The starting design was an 80-residue helical minibinder, modelled against a TIGR02444 family protein from Gammaproteobacteria.

Target: MNGESADEFWEFSLALYSQPGVAEYCLRLQDDAGANVNLLLFCCWTGRRGVLLDAKALGAAATVIEDWQVRMLRPLRARRRTAGIAPAEKQRLLAEELTAERHEQALLVQWLDDCGPVPLIAVGDGAACARANLDRYCAALGVALERDNPLLIHGPFDVLSFPTDSTRR

Starting binder: MDFLKELEKFEDIFKNGEFDEKEIKKVAKEYLILHRIEYQAIGYNDDEESKKIKKLLEKVFKLLKKRVKEVRKKIEKNKQ

The predicted pose of the binder on its target:
Amino acid sequence: MNGESADEFWEFSLALYSQPGVAEYCLRLQDDAGANVNLLLFCCWTGRRGVLLDAKALGAAATVIEDWQVRMLRPLRARRRTAGIAPAEKQRLLAEELTAERHEQALLVQWLDDCGPVPLIAVGDGAACARANLDRYCAALGVALERDNPLLIHGPFDVLSFPTDSTRR
Amino acid sequence: MDFLKELEKFEDIFKNGEFDEKEIKKVAKEYLILHRIEYQAIGYNDDEESKKIKKLLEKVFKLLKKRVKEVRKKIEKNKQ
């Protein structure tokens, strides 16, 4: 597993998810269309890196994480939502859920490294690639991506990135 | 976990703290993790408590962005 790339995806995800409206839009797509939030973020991250995900690639990525979703994430969420749950147990389950979501991201990055498409050489616009990936994922879910959606309107801003950060080079 | 207390803690940190690059990066990451946890916990709820938490999440994120921009400017000045 490429730990450095998985950390880069995680940090990208934290930064993007915290931008105005992004968390709510992701949760709306999850509720209305069954979107996986990590796959939405993955579409953005891969696109920013010049990687285009066609329908076959998106299906493969979704398949890679399906077992983890069924076996780990869905049971954790169900336990967390149990009526009358003790606050300390709820807090522990939320932390476990976040750890499991980070592992889900690592599975996606490992799939990308092992089996995924290579970056485009001549693409100068990562936002266009991210839009293409998101459009394709949303189409597979049966929904249209809003033109001015929060996932794409915030540009390449990353609150964790600094000019001296060698890991960004 | 008391979500409002954790958010008020970060509000104070970003309002009153002094940061170099290493320090702002560390506390920013801690805040962004909290942000994701609290949205996970709130989910689709629109009750008054959830709205209050969402408003404070946005406020604290704006403060974080301001402090990150300040540190970036210092770094860019020192390079020139």

The binder's second helix lay across the target's helices, with L32, I33 and I37 on a hydrophobic surface that included target L14, L94 and L98, and R36 reaching target N38 and E101. Its third helix helped to cradle the target loop running from F157 to D165. All structures and binding effects here are computed, and confirming them would take experiments.

Trial 1 was K25R, which left predicted binding about where it was. The lysine, on the binder's second helix, rested against target F162 and formed a salt bridge with D165. Arginine did both and added a hydrogen bond to the backbone of target L160. Either long, positive side chain apparently suited the spot, and the lysine stayed.

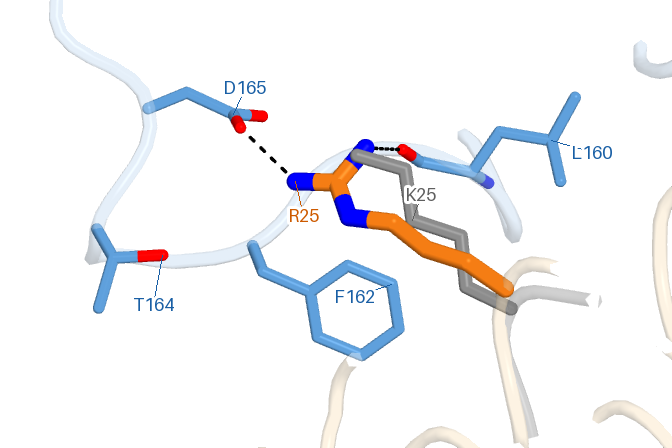
K25R beside target L160, F162 and D165, with the old side chain in gray, the new one in orange and target residues in blue. Dashes in these pictures mark polar contacts in a single prediction; the text counts only contacts that most of the models share.

In trial 2, K79I made no real difference to the calculation. Near the end of the third helix, the lysine only grazed target P163 and T164, and isoleucine only grazed P163. A hydrophobic residue had little to bury itself against there, and the change was dropped.

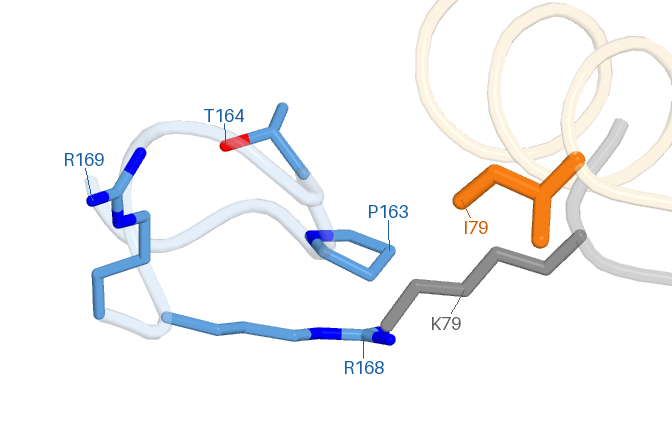
K79I with target P163 and T164.

Trial 3, A41D/G43L, was predicted to bind worse and was not kept. At the end of the second helix, A41 had sat against target L94, and aspartate exchanged that contact for a salt bridge with target R80. In the following loop, leucine reached target E24 and L27, where glycine had hardly touched. Meanwhile, binder Q40 lost its hydrogen bond to target E101 and binder H35 left target S18. The new contacts may have cost more than they returned, but the two changes could not be judged separately.

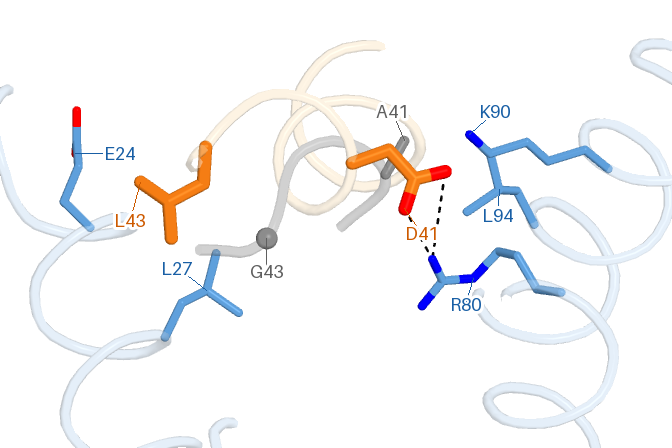
A41D/G43L among target E24, L27, R80 and L94.

With M1L in trial 4, expected affinity was essentially unchanged. The binder's first residue went from lying against target Q91 to just brushing P87 and Q91, so that terminal contact seemed to matter little. Methionine remained.

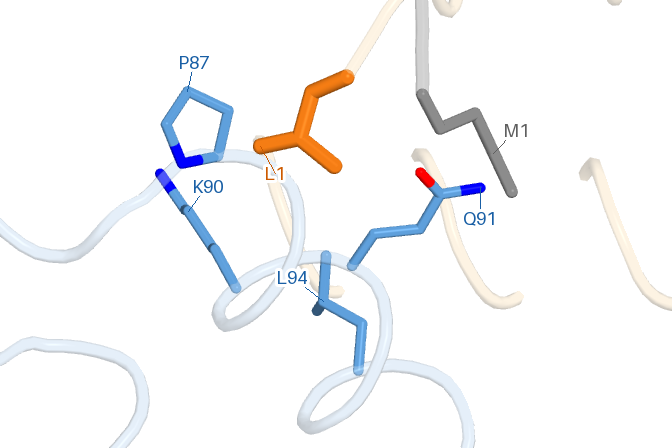
M1L near target P87 and Q91.

Trial 5 introduced I37Q/Q40N, and the pair was expected to enhance affinity. Both positions lie on the second helix. I37 had contacted target L94 and L98, whereas glutamine kept only L94. The shorter asparagine at 40 preserved the hydrogen bond to target E101, settled against E97 and made a hydrogen bond from its own backbone to target R80. Binder Y44 lost contact with target L27. A shorter amide may have let the helix sit more snugly against this charged patch, though neither change was tested alone. Both were carried forward in the best design so far.

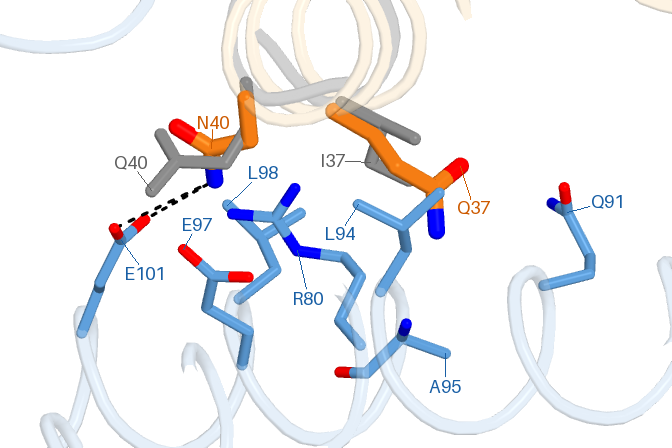
I37Q/Q40N facing target R80, L94, E97, L98 and E101.

K79E, in trial 6, was neither favored nor disfavored by the calculation. The faint contact with target P163 gave way to an equally faint one with T164, and binder F3 picked up target Q91. Even reversing the charge at this peripheral position hardly registered, and K79 stayed.

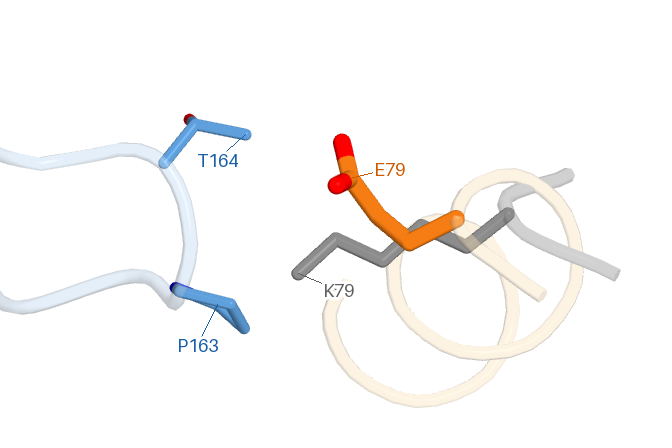
K79E next to target P163 and T164.

Trial 7 made the change Q37Y, with predicted binding similar to that of the best design so far. Tyrosine kept glutamine's contact with target L94, extended to A95 and hydrogen-bonded to the backbone of Q91. There was evidently room for a ring, but the extra contacts brought no clear return, so glutamine was retained.

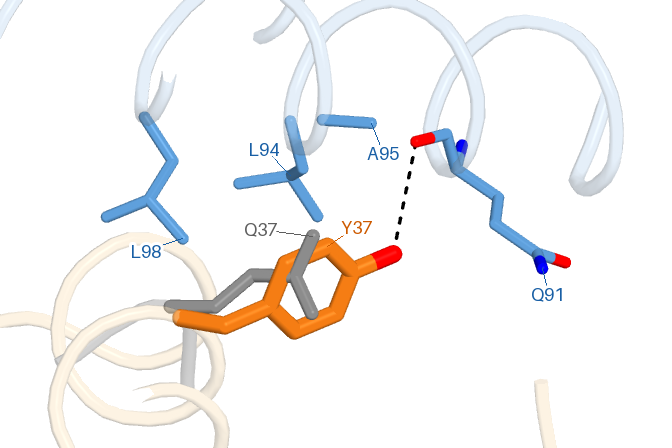
Q37Y against target Q91, L94 and A95.

In trial 8, A41F was expected to reduce affinity. Phenylalanine still met target L94 and also reached K90, so no lost contact explained the result. One possibility is that alanine's small size lets the end of the helix approach closely, which would also fit the result for the pair containing A41D. Alanine stayed.

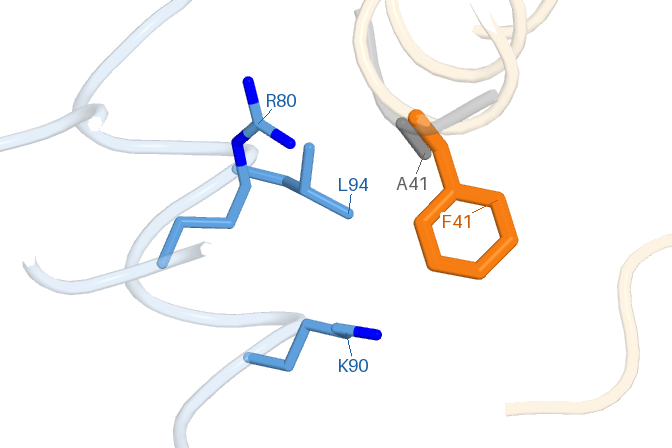
A41F beside target K90 and L94.

R72K in trial 9 was predicted to bind about equally well. From the third helix, arginine had hydrogen-bonded to the backbone of target D158 and S161 while lying against F157 and F162. Lysine kept the hydrogen bonds and F162 but gave up F157, and binder L32 lost target V159. A long, positive donor seemed to be what this loop needed, and R72 was left in place.

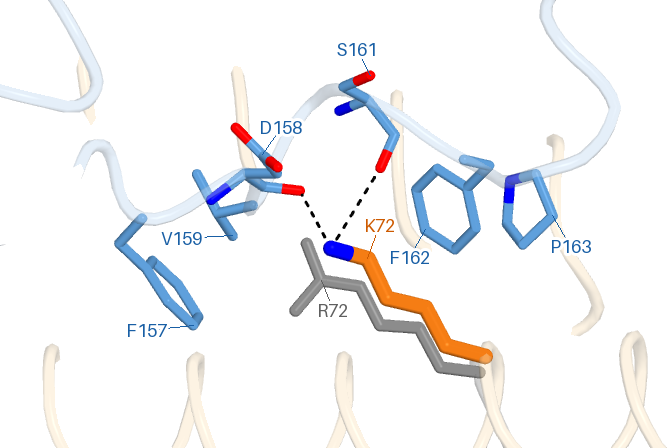
R72K at the target loop containing F157, D158, S161 and F162.

Trial 10 combined A28V/F61R, and the calculation showed no clear preference. On the second helix, valine made contact with target V159 and L160, where alanine had only skimmed L160. On the third, arginine abandoned the phenylalanine's contacts with target S18, Q19 and V159 and lay against P20. Binder L32 also lost target V159, and R72 lost target F157. A gain may have offset a loss, or both changes may have been minor. Neither was kept.

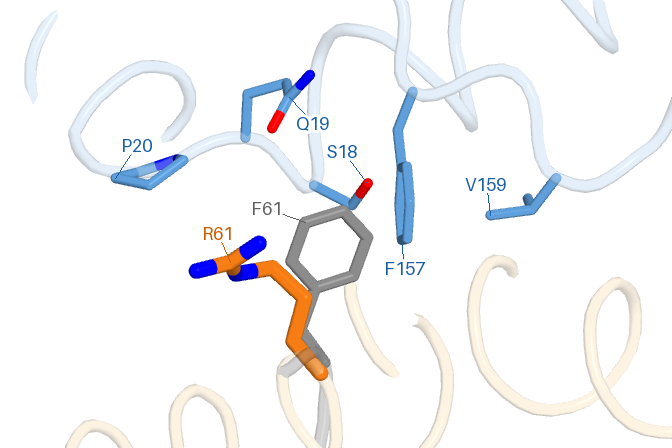
The F61R change with target S18, Q19, P20 and V159.

Trial 11, Q37T/G43I, was predicted to bind far worse and was discarded. Threonine touched target L94 just as glutamine had, while isoleucine pressed against target A23, E24 and L27. Around them, binder Y39 left target L27 and hydrogen-bonded to E24, and binder N40 lost target R80 and E97 while gaining a hydrogen bond to Y17. As in trial 3, a bulky residue at 43 coincided with rearranged neighbors, suggesting that glycine's small size or backbone freedom mattered. Threonine, which suits helices poorly, could also have contributed.

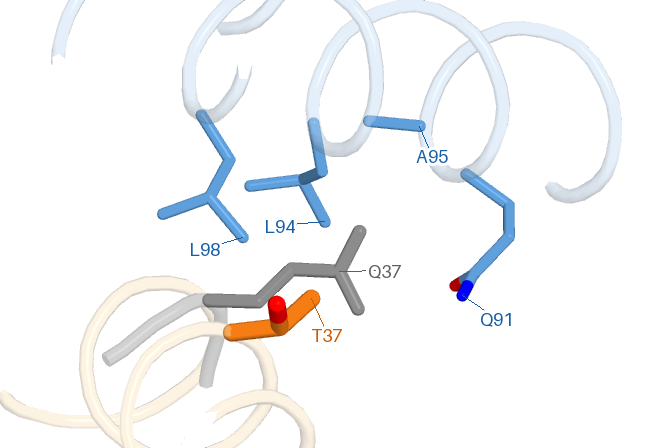
The Q37T change near target L94 and L98.

The calculation disfavored L32I/N40S in trial 12. Isoleucine, in the middle of the second helix, kept the leucine's contacts with target L14, V159 and L160 and added S18. Serine kept the backbone hydrogen bond to target R80 but lost E97 and the hydrogen bond to E101. Its short reach is a plausible cause, although the different branching of isoleucine cannot be excluded. L32 and N40 both stayed.

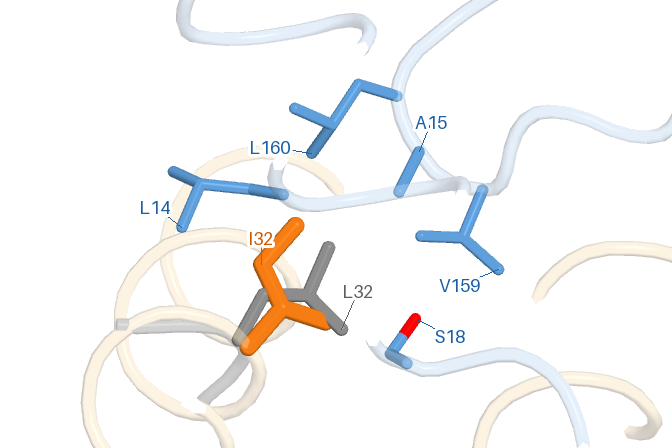
The L32I change among target L14, S18, V159 and L160.

Trial 13 tested K29L, which was predicted to bind better. This second-helix lysine had formed a salt bridge with target E11 but also sat close to the positive target R102. Leucine simply lay against E11, giving up the salt bridge and removing the like-charge encounter. Relief of that repulsion may have outweighed the lost pairing. Contacts with the target loop shifted too: binder E21 and K22 gained P163 and K25 gained V159, while L32 lost V159 and L160, and E21 lost its hydrogen bond to T164. K29L joined I37Q/Q40N in the best design so far.

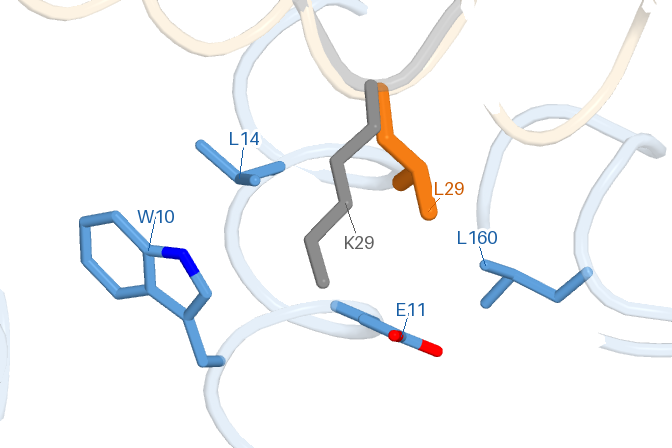
K29L with target W10, E11, L14 and L160.

In trial 14, K25R/K79Q had little effect on predicted affinity and was not adopted. By now K25 lay along target V159, L160 and F162, hydrogen-bonding to T164 and to the backbone of L160 and F162. Arginine kept the packing and the F162 bond and gained a salt bridge with target E11, but lost the other hydrogen bonds. Neither residue at 79 touched the target consistently.

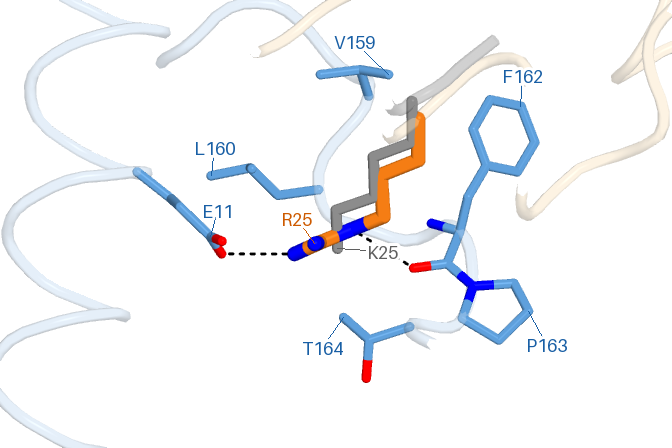
The K25R change between target E11 and the loop residues L160, F162 and T164.

Trial 15 applied K25R alone to the best design so far, and the calculation rated the two about level. Arginine made the same exchange of hydrogen bonds for the target E11 salt bridge, and K25 was retained. Here and in trial 14, binder N40 lost its bond to target R80 with no evident penalty, so that loss alone probably did not explain trial 11.

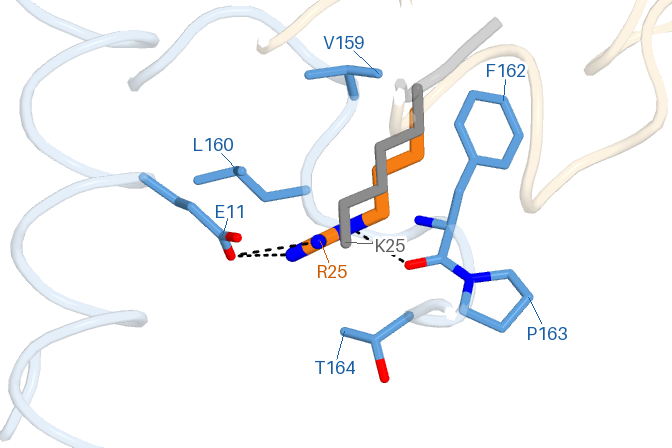
K25R with target E11, V159, L160, F162 and T164.

K22E, in trial 16, was expected to reduce affinity. Early in the second helix, the lysine had rested on target P163, whereas glutamate made no lasting contact. Binder E21 also lost P163, and K25 lost target V159 and its hydrogen bond to the L160 backbone. A negative charge may be unwelcome beside a loop that carries target D165, loosening the neighbors' hold as well. The lysine stayed.

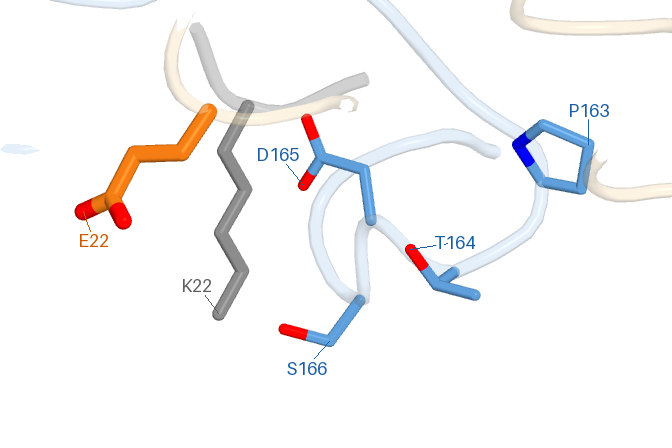
K22E near target P163, T164 and D165.

Trial 17, I42L, produced no appreciable shift in predicted binding and was not kept. Neither side chain at the end of the second helix engaged the target. Binder Y39 traded target Y17 and L27 for E24, and K25 lost its hydrogen bond to target T164, apparently at little cost.

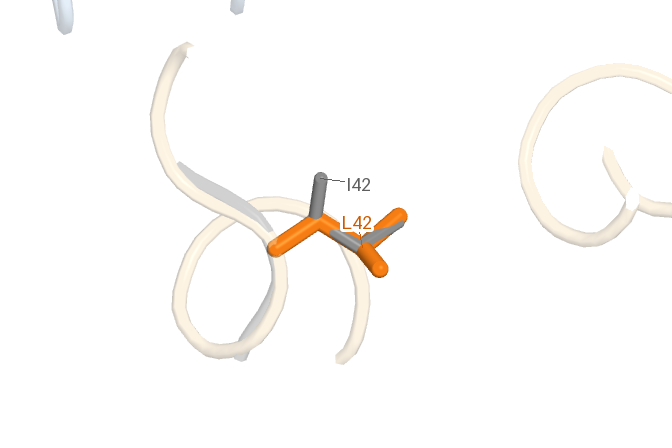
I42L, with no target residue close enough to be drawn.

The best design overall carried K29L/I37Q/Q40N. It was predicted to bind better than the start, and its interface was modelled with confidence.

Final binder: MDFLKELEKFEDIFKNGEFDEKEIKKVALEYLILHRQEYNAIGYNDDEESKKIKKLLEKVFKLLKKRVKEVRKKIEKNKQ

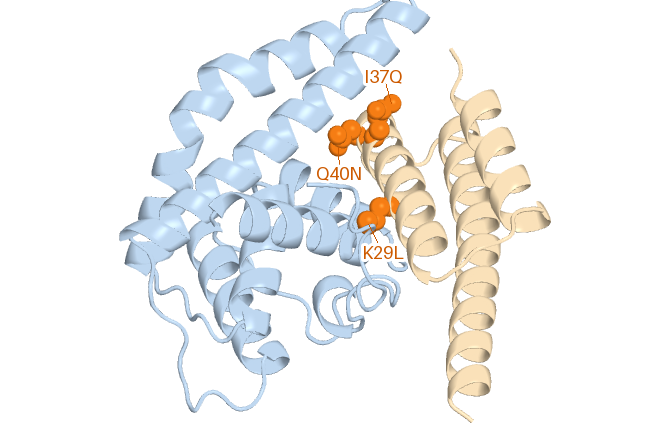
The final complex, with the target in pale blue, the binder in pale orange and the side chains that differ from the start as orange spheres.

For this target, the predictions favor a helix that puts hydrophobic residues at binder 32 and 33 against target L14 and L98, with R36 reaching target N38 and E101 and Y39 lying by target A23 and L27. Binder I24, V68, V71 and I75 provide a nonpolar bed for target F162. Most of these positions were never varied, so their roles rest on the modelled contacts alone.

Among the positions tested, the calculations favor leucine over lysine at 29, near target R102, and glutamine at 37 together with asparagine at 40, whose amide reaches target E101. Tyrosine is also tolerated at 37. Along the target loop, lysine or arginine serves at 25 and 72, and lysine is preferred to glutamate at 22. The predictions argue against bulk at 41 and, less directly because these came in pairs, against aspartate at 41, serine at 40 and large residues in place of G43. Changes at 1, 42 and 79 offered no predicted gain.